# Editing a nanobody against a helical surface of chorismate mutase

The surface of chorismate mutase covered by the nanobody was mostly helical, with adjoining loops. It combined acidic side chains and neighbouring glutamines with a few basic residues and the nonpolar groups of phenylalanine, leucine and methionine.

Target sequence: MSVRAVRGAIQLERDDADEIQQATAELMSTIMERNGFTKDDFISAWFTSTPDLHADFPAHGARLMGFTDVPLMCSVEIDVTGAMPRVVRVMAHVESDKPRGEVQHVYLRGAEALRRDIAQ

Starting nanobody: EVQLVESGGGVVQPGGSLRLSCAASGFPISSFSLYWYRQAAGIERELIASIARSGSTLYVDSVKGRFTISRDNSENTMYLQMNSLRAEDTGLYYCAATRSTRRPRRFRQYWGQGTLVTVSS

The two are predicted to dock like this:
Amino acid sequence: MSVRAVRGAIQLERDDADEIQQATAELMSTIMERNGFTKDDFISAWFTSTPDLHADFPAHGARLMGFTDVPLMCSVEIDVTGAMPRVVRVMAHVESDKPRGEVQHVYLRGAEALRRDIAQ
Amino acid sequence: EVQLVESGGGVVQPGGSLRLSCAASGFPISSFSLYWYRQAAGIERELIASIARSGSTLYVDSVKGRFTISRDNSENTMYLQMNSLRAEDTGLYYCAATRSTRRPRRFRQYWGQGTLVTVSS
């Protein structure tokens, strides 16, 4: 069984605890559906929030999806001038035999503009 | 005492519709985010829809466009309208309610007992 990395991001409209939880759950659900991953495939997930999001932890949204045994970490995103506001990002590592070029990274609700950044 | 009671489950043919209700007692749902989960035989319980206190909704891809979650705070009840039902929608449907917490490792949900939906051809 190989290890793969998957990235995702979602832009929110407000710094609101319910929206942070809901948006993060949507992001994780979409990653799982588009890649055929289950929660048991996940090794870890690392979330970042842009500095304008501080009403709640994105990890609470992952708990809604049942990520109770997966190590989760939340951090603030680097505060670069001109960067897209109100974004939650995730980097997750999973056990999967999927070829690296076939892993589908997920960018939702305005965050689609960040897709070209995955080459870094 | 916090209680959630689901109702409206039953047997329906493919393409049919059902409306599930989740009646809450012991707390006002206006203070909570609300969720529908589904559990098929042999599968883990999965989140399928949520509705925040603000009214914002989330749907997983498998139900988007077919299911509609709503809340009526005056009746202290949440609903799930299920249209265009498919065999794979068969399962136990649970409602859940949460409040925010600041602890990422502590997450508390209150759960109903489930209502069975069977879609059979």
């Amino acid at each position: 069984m190989s290890v793969r990395a998957v990235r995702g991001a979602i832009q929110l409209e407000r710094d609101d605890a319910d929206e942070i939880q809901q948006a993060t759950a949507e992001l994780m659900s979409t990653i799982m559906e588009r890649n055929g991953f289950t929660k048991d495939d996940f090794i870890s997930a690392w979330f970042t929030s842009t500095p304008d999001l501080h009403a709640d932890f994105p990890a609470h949204g992952a708990r809604l999806m049942g990520f109770t045994d997966v190590p989760l970490m939340c951090s603030v995103e680097i505060d670069v001038t001109g960067a897209m506001p109100r974004v939650v990002r995730v980097m997750a590592h999973v056990e999967s035999d999927k070829p690296r070029g076939e892993v589908q990274h997920v960018y939702l609700r305005g965050a689609e503009a960040l897709r070209r950044d995955i080459a870094q | 005492e916090v209680q959630l009671v689901e109702s409206g489950g039953g047997v329906v043919q493919p393409g049919g519709s059902l409306r599930l209700s989740c009646a809450a007692s012991g707390f006002p749902i206006s203070s909570f985010s609300l969720y529908w989960y589904r559990q098929a035989a042999g599968i883990e319980r999965e989140l399928i829809a949520s509705i925040a206190r603000s009214g914002s909704t989330l749907y997983v891809d498998s139900v988007k466009g077919r299911f509609t979650i709503s809340r009526d705070n005056s009746e202290n009840t949440m609903y799930l309208q299920m249209n265009s039902l498919r065999a794979e929608d068969t399962g136990l449907y649970y409602c859940a309610a949460t409040r925010s917490t600041r602890r990422p490792r502590r997450f508390r949900q209150y759960w109903g007992q489930g209502t069975l939906v069977t879609v059979s051809s």

Every structure and outcome described here was computed rather than measured. Residues were numbered sequentially along each chain, not by an antibody scheme. Each variant was made from, and compared with, the best design so far, called the reference.

## Serine 33 to alanine

Changing serine 33 to alanine in the binder's CDR1 gave a better predicted binder. The starting design could not be placed reliably on the target, whereas this variant could, with Ala33 just grazing target Asp18. So slight a contact explained little, although removing the hydroxyl may have let the loop settle. The variant became the reference.

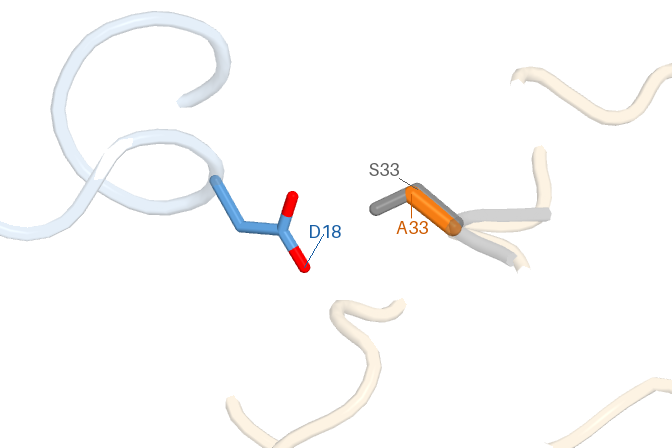
Serine 33 to alanine beside target Asp18, with the old side chain gray, the new one orange and target residues blue. Dashes in these pictures mark polar contacts in a single prediction; only those that persist from model to model count as bonds in the text.

## Serine 50 to arginine

Serine 50 to arginine, in CDR2, was expected to reduce affinity greatly. Ser50 had hydrogen-bonded to target Gln22, and with arginine no dependable binding mode emerged. The long, charged side chain probably did not fit where a small hydroxyl had.

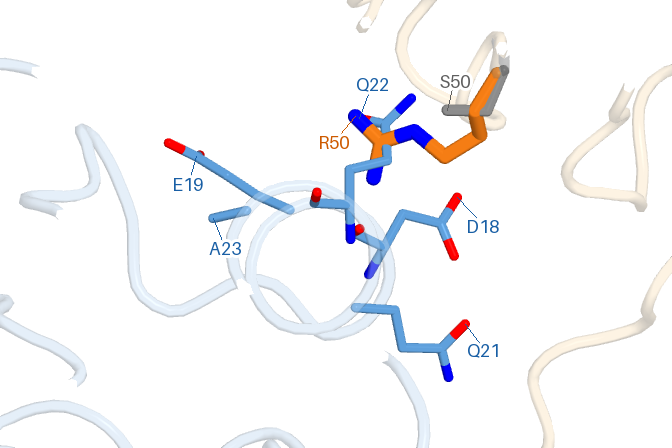
Serine 50 to arginine, laid onto the earlier pose, with target Asp18, Glu19, Gln21, Gln22 and Ala23.

## Isoleucine 51 to methionine

The CDR2 edit isoleucine 51 to methionine produced a poorer predicted binder. Ile51 had only brushed target Gln22. In the variant, hydrogen bonds to that glutamine shifted from binder Ser50 and Ser56 to the backbones of Met51 and Ala52. Losing the branched side chain may have reshaped the loop unfavorably.

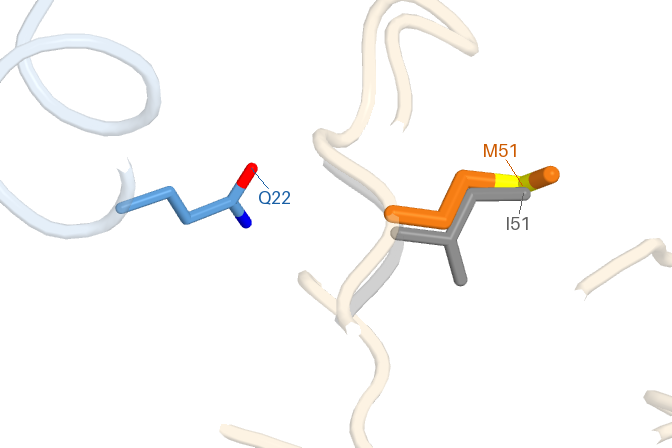
Isoleucine 51 to methionine beside target Gln22.

## Alanine 33 to tyrosine and serine 50 to histidine

Together, alanine 33 to tyrosine and serine 50 to histidine made a much poorer predicted binder. The light contact with target Asp18 and the hydrogen bond to target Gln22 gave way to an uncertain placement. Crowding by the rings was plausible, but neither edit could be blamed individually.

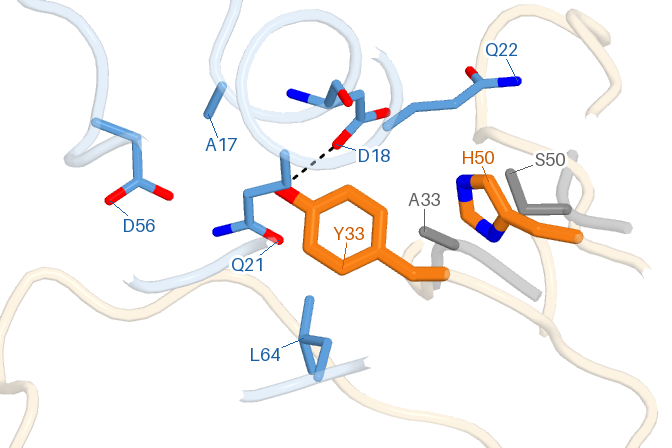
Alanine 33 to tyrosine and serine 50 to histidine, with target residues including Asp18, Gln21 and Gln22.

## Alanine 52 to glutamine

Predicted affinity fell on changing alanine 52 to glutamine in CDR2. Ala52 had rested against target Asp18, while the variant found no convincing position. A long, flexible amide may have been hard to accommodate so near the helix.

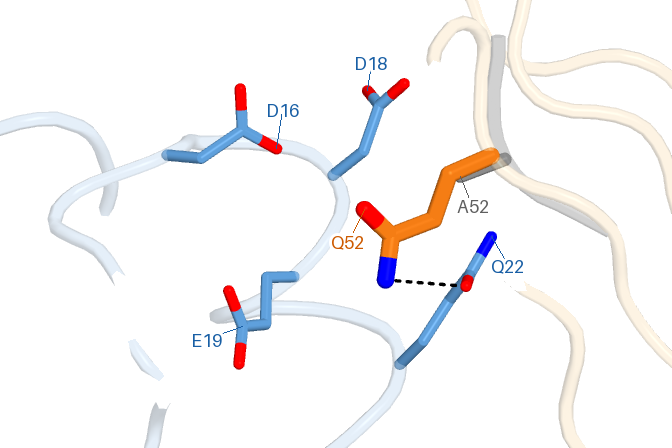
Alanine 52 to glutamine with target Asp16, Asp18, Glu19 and Gln22.

## Serine 56 to glutamate and leucine 58 to isoleucine

Combining serine 56 to glutamate with leucine 58 to isoleucine in CDR2 left predicted binding essentially unchanged. Ile58 preserved leucine's packing against target Gln22 and Glu26, while Glu56 only skimmed target Arg14 and Gln22. Binder positions 50 and 56 lost their hydrogen bonds to Gln22, suggesting that these bonds were not always essential. The edits were not retained.

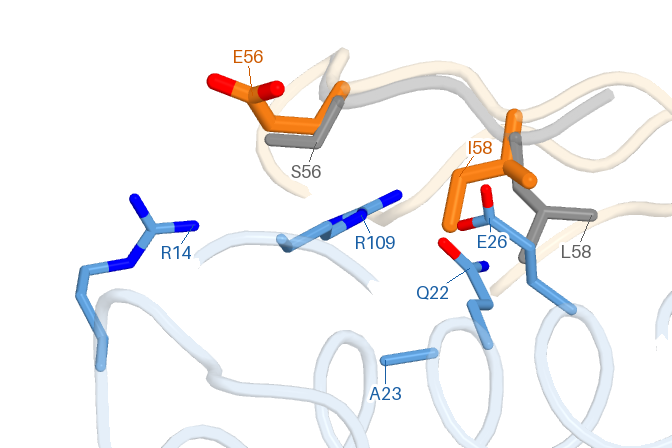
Serine 56 to glutamate and leucine 58 to isoleucine, with target residues including Arg14, Gln22 and Glu26.

## Threonine 98 to leucine

In CDR3, threonine 98 to leucine was expected to reduce affinity sharply. Thr98 had lightly touched target Gln21 and Leu64, but the variant could not be positioned with confidence. Although leucine suited a nonpolar neighbour chemically, it was perhaps too large for this site.

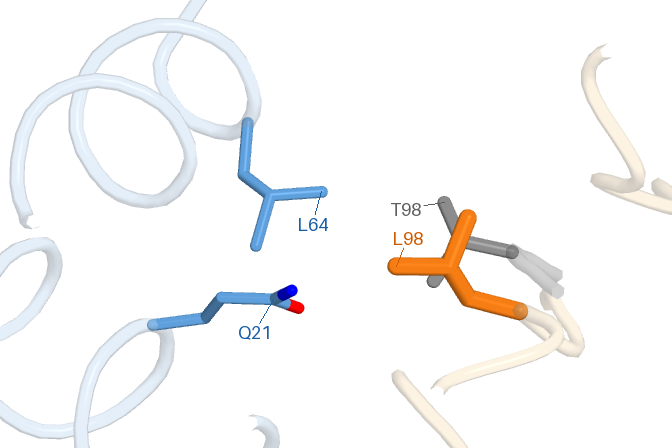
Threonine 98 to leucine with target Gln21 and Leu64.

## Alanine 33 to valine

Alanine 33 to valine yielded a much poorer predicted binder. Where alanine had sat at the edge of target Asp18, valine left the complex poorly defined. With the serine and tyrosine results, this suggested a preference for a very small, nonpolar side chain.

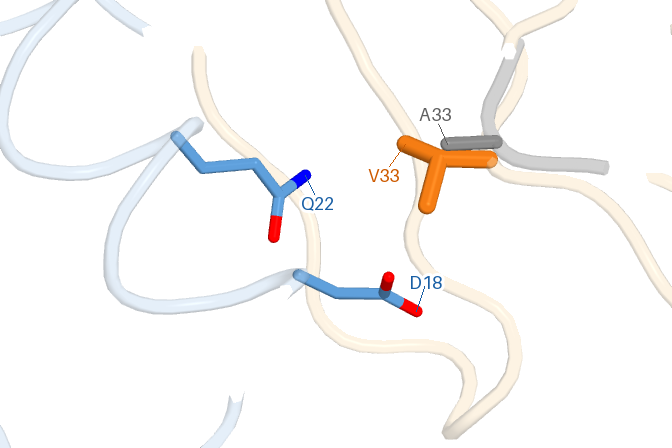
Alanine 33 to valine with target Asp18 and Gln22.

## Phenylalanine 107 to leucine

Phenylalanine 107 to leucine, in CDR3, was expected to enhance affinity. Leucine kept the ring's packing against target His60 and Leu64 but gave up target Arg63. Binder Ser100 gained a hydrogen bond to target Gln21, and binder Leu58 and Arg105 reached target Ala25 and Asp56, respectively, while binder Pro104 left target Phe57. The smaller side chain may have let the nanobody seat more closely. This variant, carrying Ala33 and Leu107, became the reference.

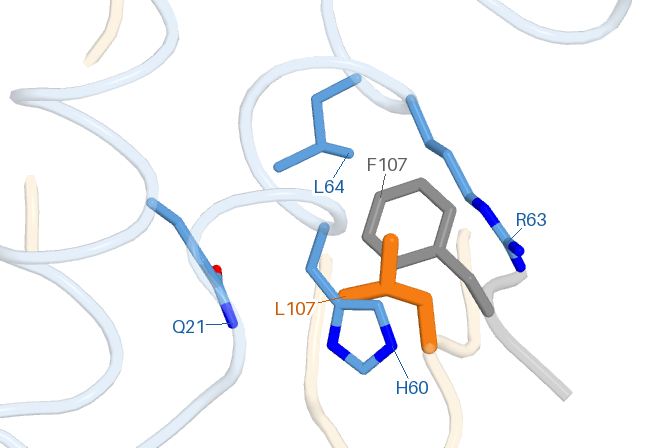
Phenylalanine 107 to leucine with target Gln21, His60, Arg63 and Leu64.

## Arginine 53 to glutamate

Changing arginine 53 to glutamate in CDR2 gave a far poorer predicted binder. Arg53 had held target Asp18 through a salt bridge and a backbone hydrogen bond, and no reliable arrangement survived the edit. Reversing the charge presumably turned attraction into repulsion.

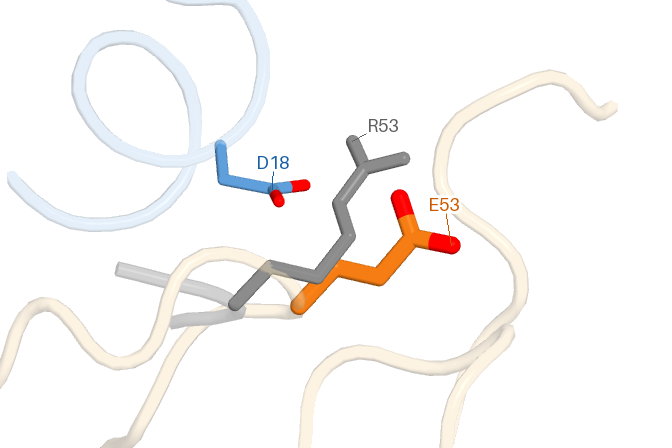
Arginine 53 to glutamate beside target Asp18.

## Serine 56 to histidine

A large drop in predicted affinity followed serine 56 to histidine. Histidine kept the backbone hydrogen bond to target Gln22 and also bonded through its side chain. Elsewhere, CDR3 gained contacts with target Phe57 and His60, but binder Leu58, Asp61 and Arg105 lost their respective contacts with target Ala25, Glu33 and Asp56. The local gain may have come at the cost of the wider fit.

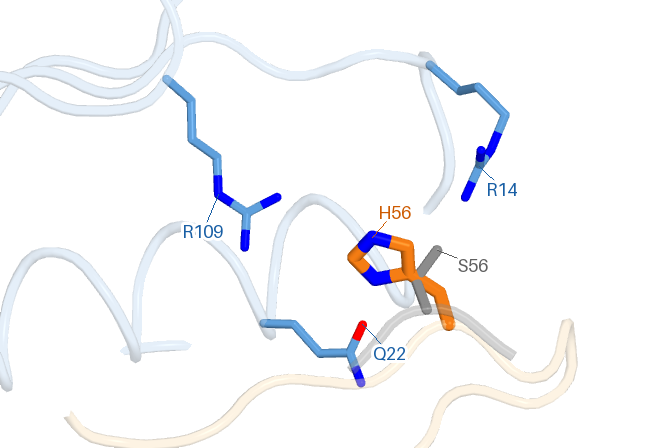
Serine 56 to histidine with target Arg14, Gln22 and Arg109.

## Isoleucine 51 to leucine

The isoleucine 51 to leucine variant was a poorer predicted binder. Both isomers scarcely met target Gln22, yet that glutamine exchanged its hydrogen bonds with binder Ser50 and Ser56 for one with binder Tyr35, and binder Leu58 left target Ala25. As with methionine, the effect seemed indirect, suggesting that isoleucine supported the shape of CDR2.

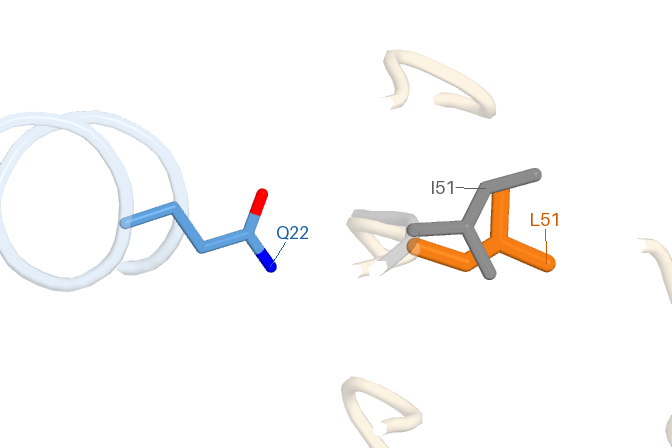
Isoleucine 51 to leucine beside target Gln22.

## Arginine 53 to lysine and leucine 58 to isoleucine

Arginine 53 to lysine with leucine 58 to isoleucine was expected to reduce affinity. Lysine preserved the salt bridge and backbone hydrogen bond to target Asp18. Ile58 still lay against target Gln22 and Glu26 but missed Ala25, and binder Ser56 lost its backbone bond to Gln22. Conserving charge and hydrophobicity was apparently insufficient, though the edits' effects could not be separated.

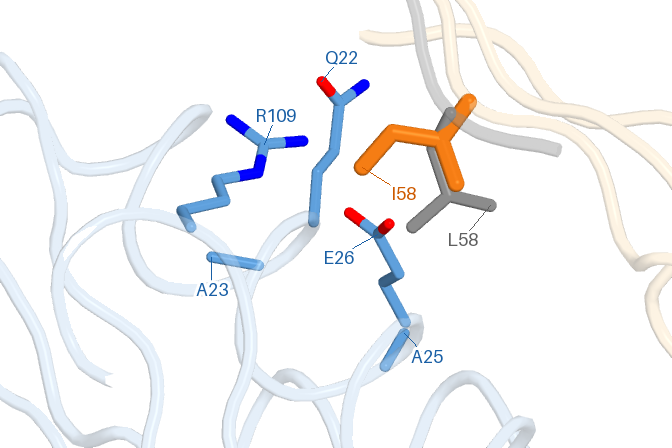
Leucine 58 to isoleucine, with target residues including Gln22, Ala25 and Glu26.

## Arginine 106 to asparagine

The CDR3 edit arginine 106 to asparagine made a much poorer predicted binder. Both residues made only glancing contact with target His60, which did not explain the change. However, binder Arg105 lost its packing against target Asp56 and Phe57, and binder Leu58 against target Ala25, so Arg106 may have helped organize its loop.

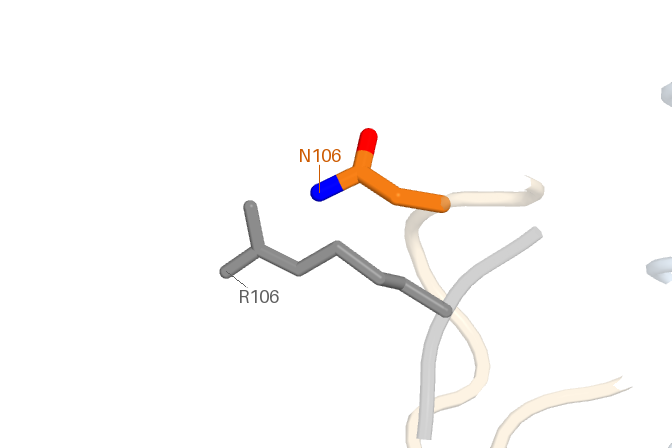
Arginine 106 to asparagine, with the old binder laid onto the new pose and no target residue near enough to draw.

## Threonine 98 to valine and arginine 105 to lysine

Pairing threonine 98 to valine with arginine 105 to lysine lowered predicted affinity. Val98 packed against target Leu64, while Lys105 engaged target Arg63 instead of Asp56, Phe57 and His60. Other binder residues gained contacts with target Gln21, Phe57 and His60, but contacts with target Gln22, Ala25 and Glu33 were lost. This rearrangement could not be assigned to either edit alone.

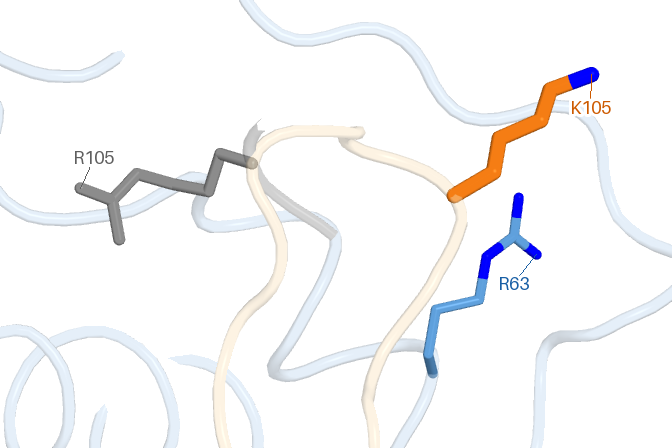
Arginine 105 to lysine beside target Arg63, with the old binder laid onto the new pose.

## Alanine 52 to threonine and serine 54 to arginine

Alanine 52 to threonine with serine 54 to arginine gave a much better predicted binder. Thr52 kept alanine's packing against target Asp18 and extended it to Gln22, which gained a further hydrogen bond from binder Ser56. Ser54 had lacked a consistent partner, whereas Arg54 lay against target Arg14. Arginines can stack despite their like charges, which may have applied here. Neither edit was tested alone, and both were carried forward.

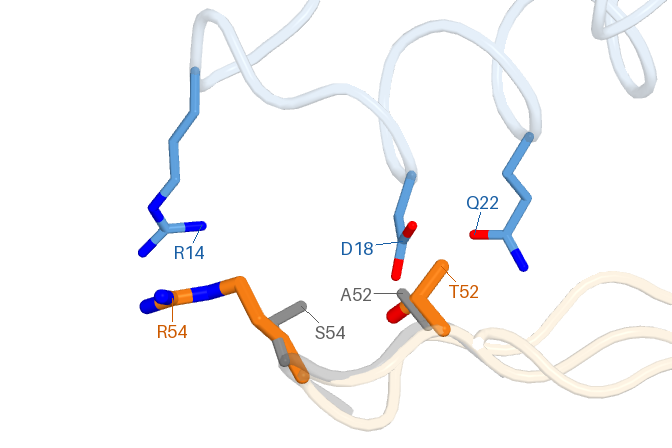
Alanine 52 to threonine and serine 54 to arginine, with target Arg14, Asp18 and Gln22.

## The retained edits and the target's preferences

The best design combined serine 33 to alanine, alanine 52 to threonine, serine 54 to arginine and phenylalanine 107 to leucine. It was a far better predicted binder than the starting nanobody and had a confidently modelled interface.

Final nanobody: EVQLVESGGGVVQPGGSLRLSCAASGFPISSFALYWYRQAAGIERELIASITRRGSTLYVDSVKGRFTISRDNSENTMYLQMNSLRAEDTGLYYCAATRSTRRPRRLRQYWGQGTLVTVSS

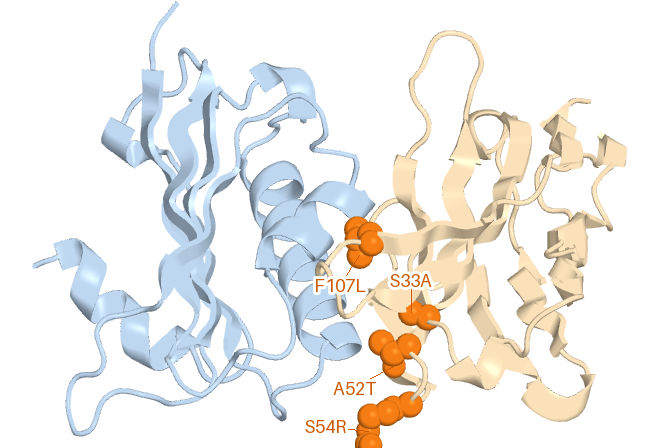
The final complex, with the target pale blue, the binder pale orange and side chains differing from the start as orange spheres.

The predictions favored a CDR2 fitted closely to the target helix bearing Asp18 and Gln22. On the binder, this meant positive Arg53 opposite the aspartate, small hydroxyl-bearing residues at 50 and 56 around the glutamine, nonpolar Leu58 further along the helix, and Thr52 paired with Arg54.

Around target Leu64 and Met65, the favored design packed Tyr35, Leu47, compact Thr98 and aliphatic Leu107. Binder Ser100 hydrogen-bonded to target Gln21 and Asp56, and binder Arg105 lay along target Asp56 and Phe57. Framework Tyr37, Glu44 and Asp61 added polar contacts but were never varied.

The predictions disfavored anything larger than alanine at binder position 33, long or bulky side chains at 50, 52 and 98, negative charge at 53, and histidine at 56. They also favored keeping Ile51 and Arg106, although these hardly touched the target.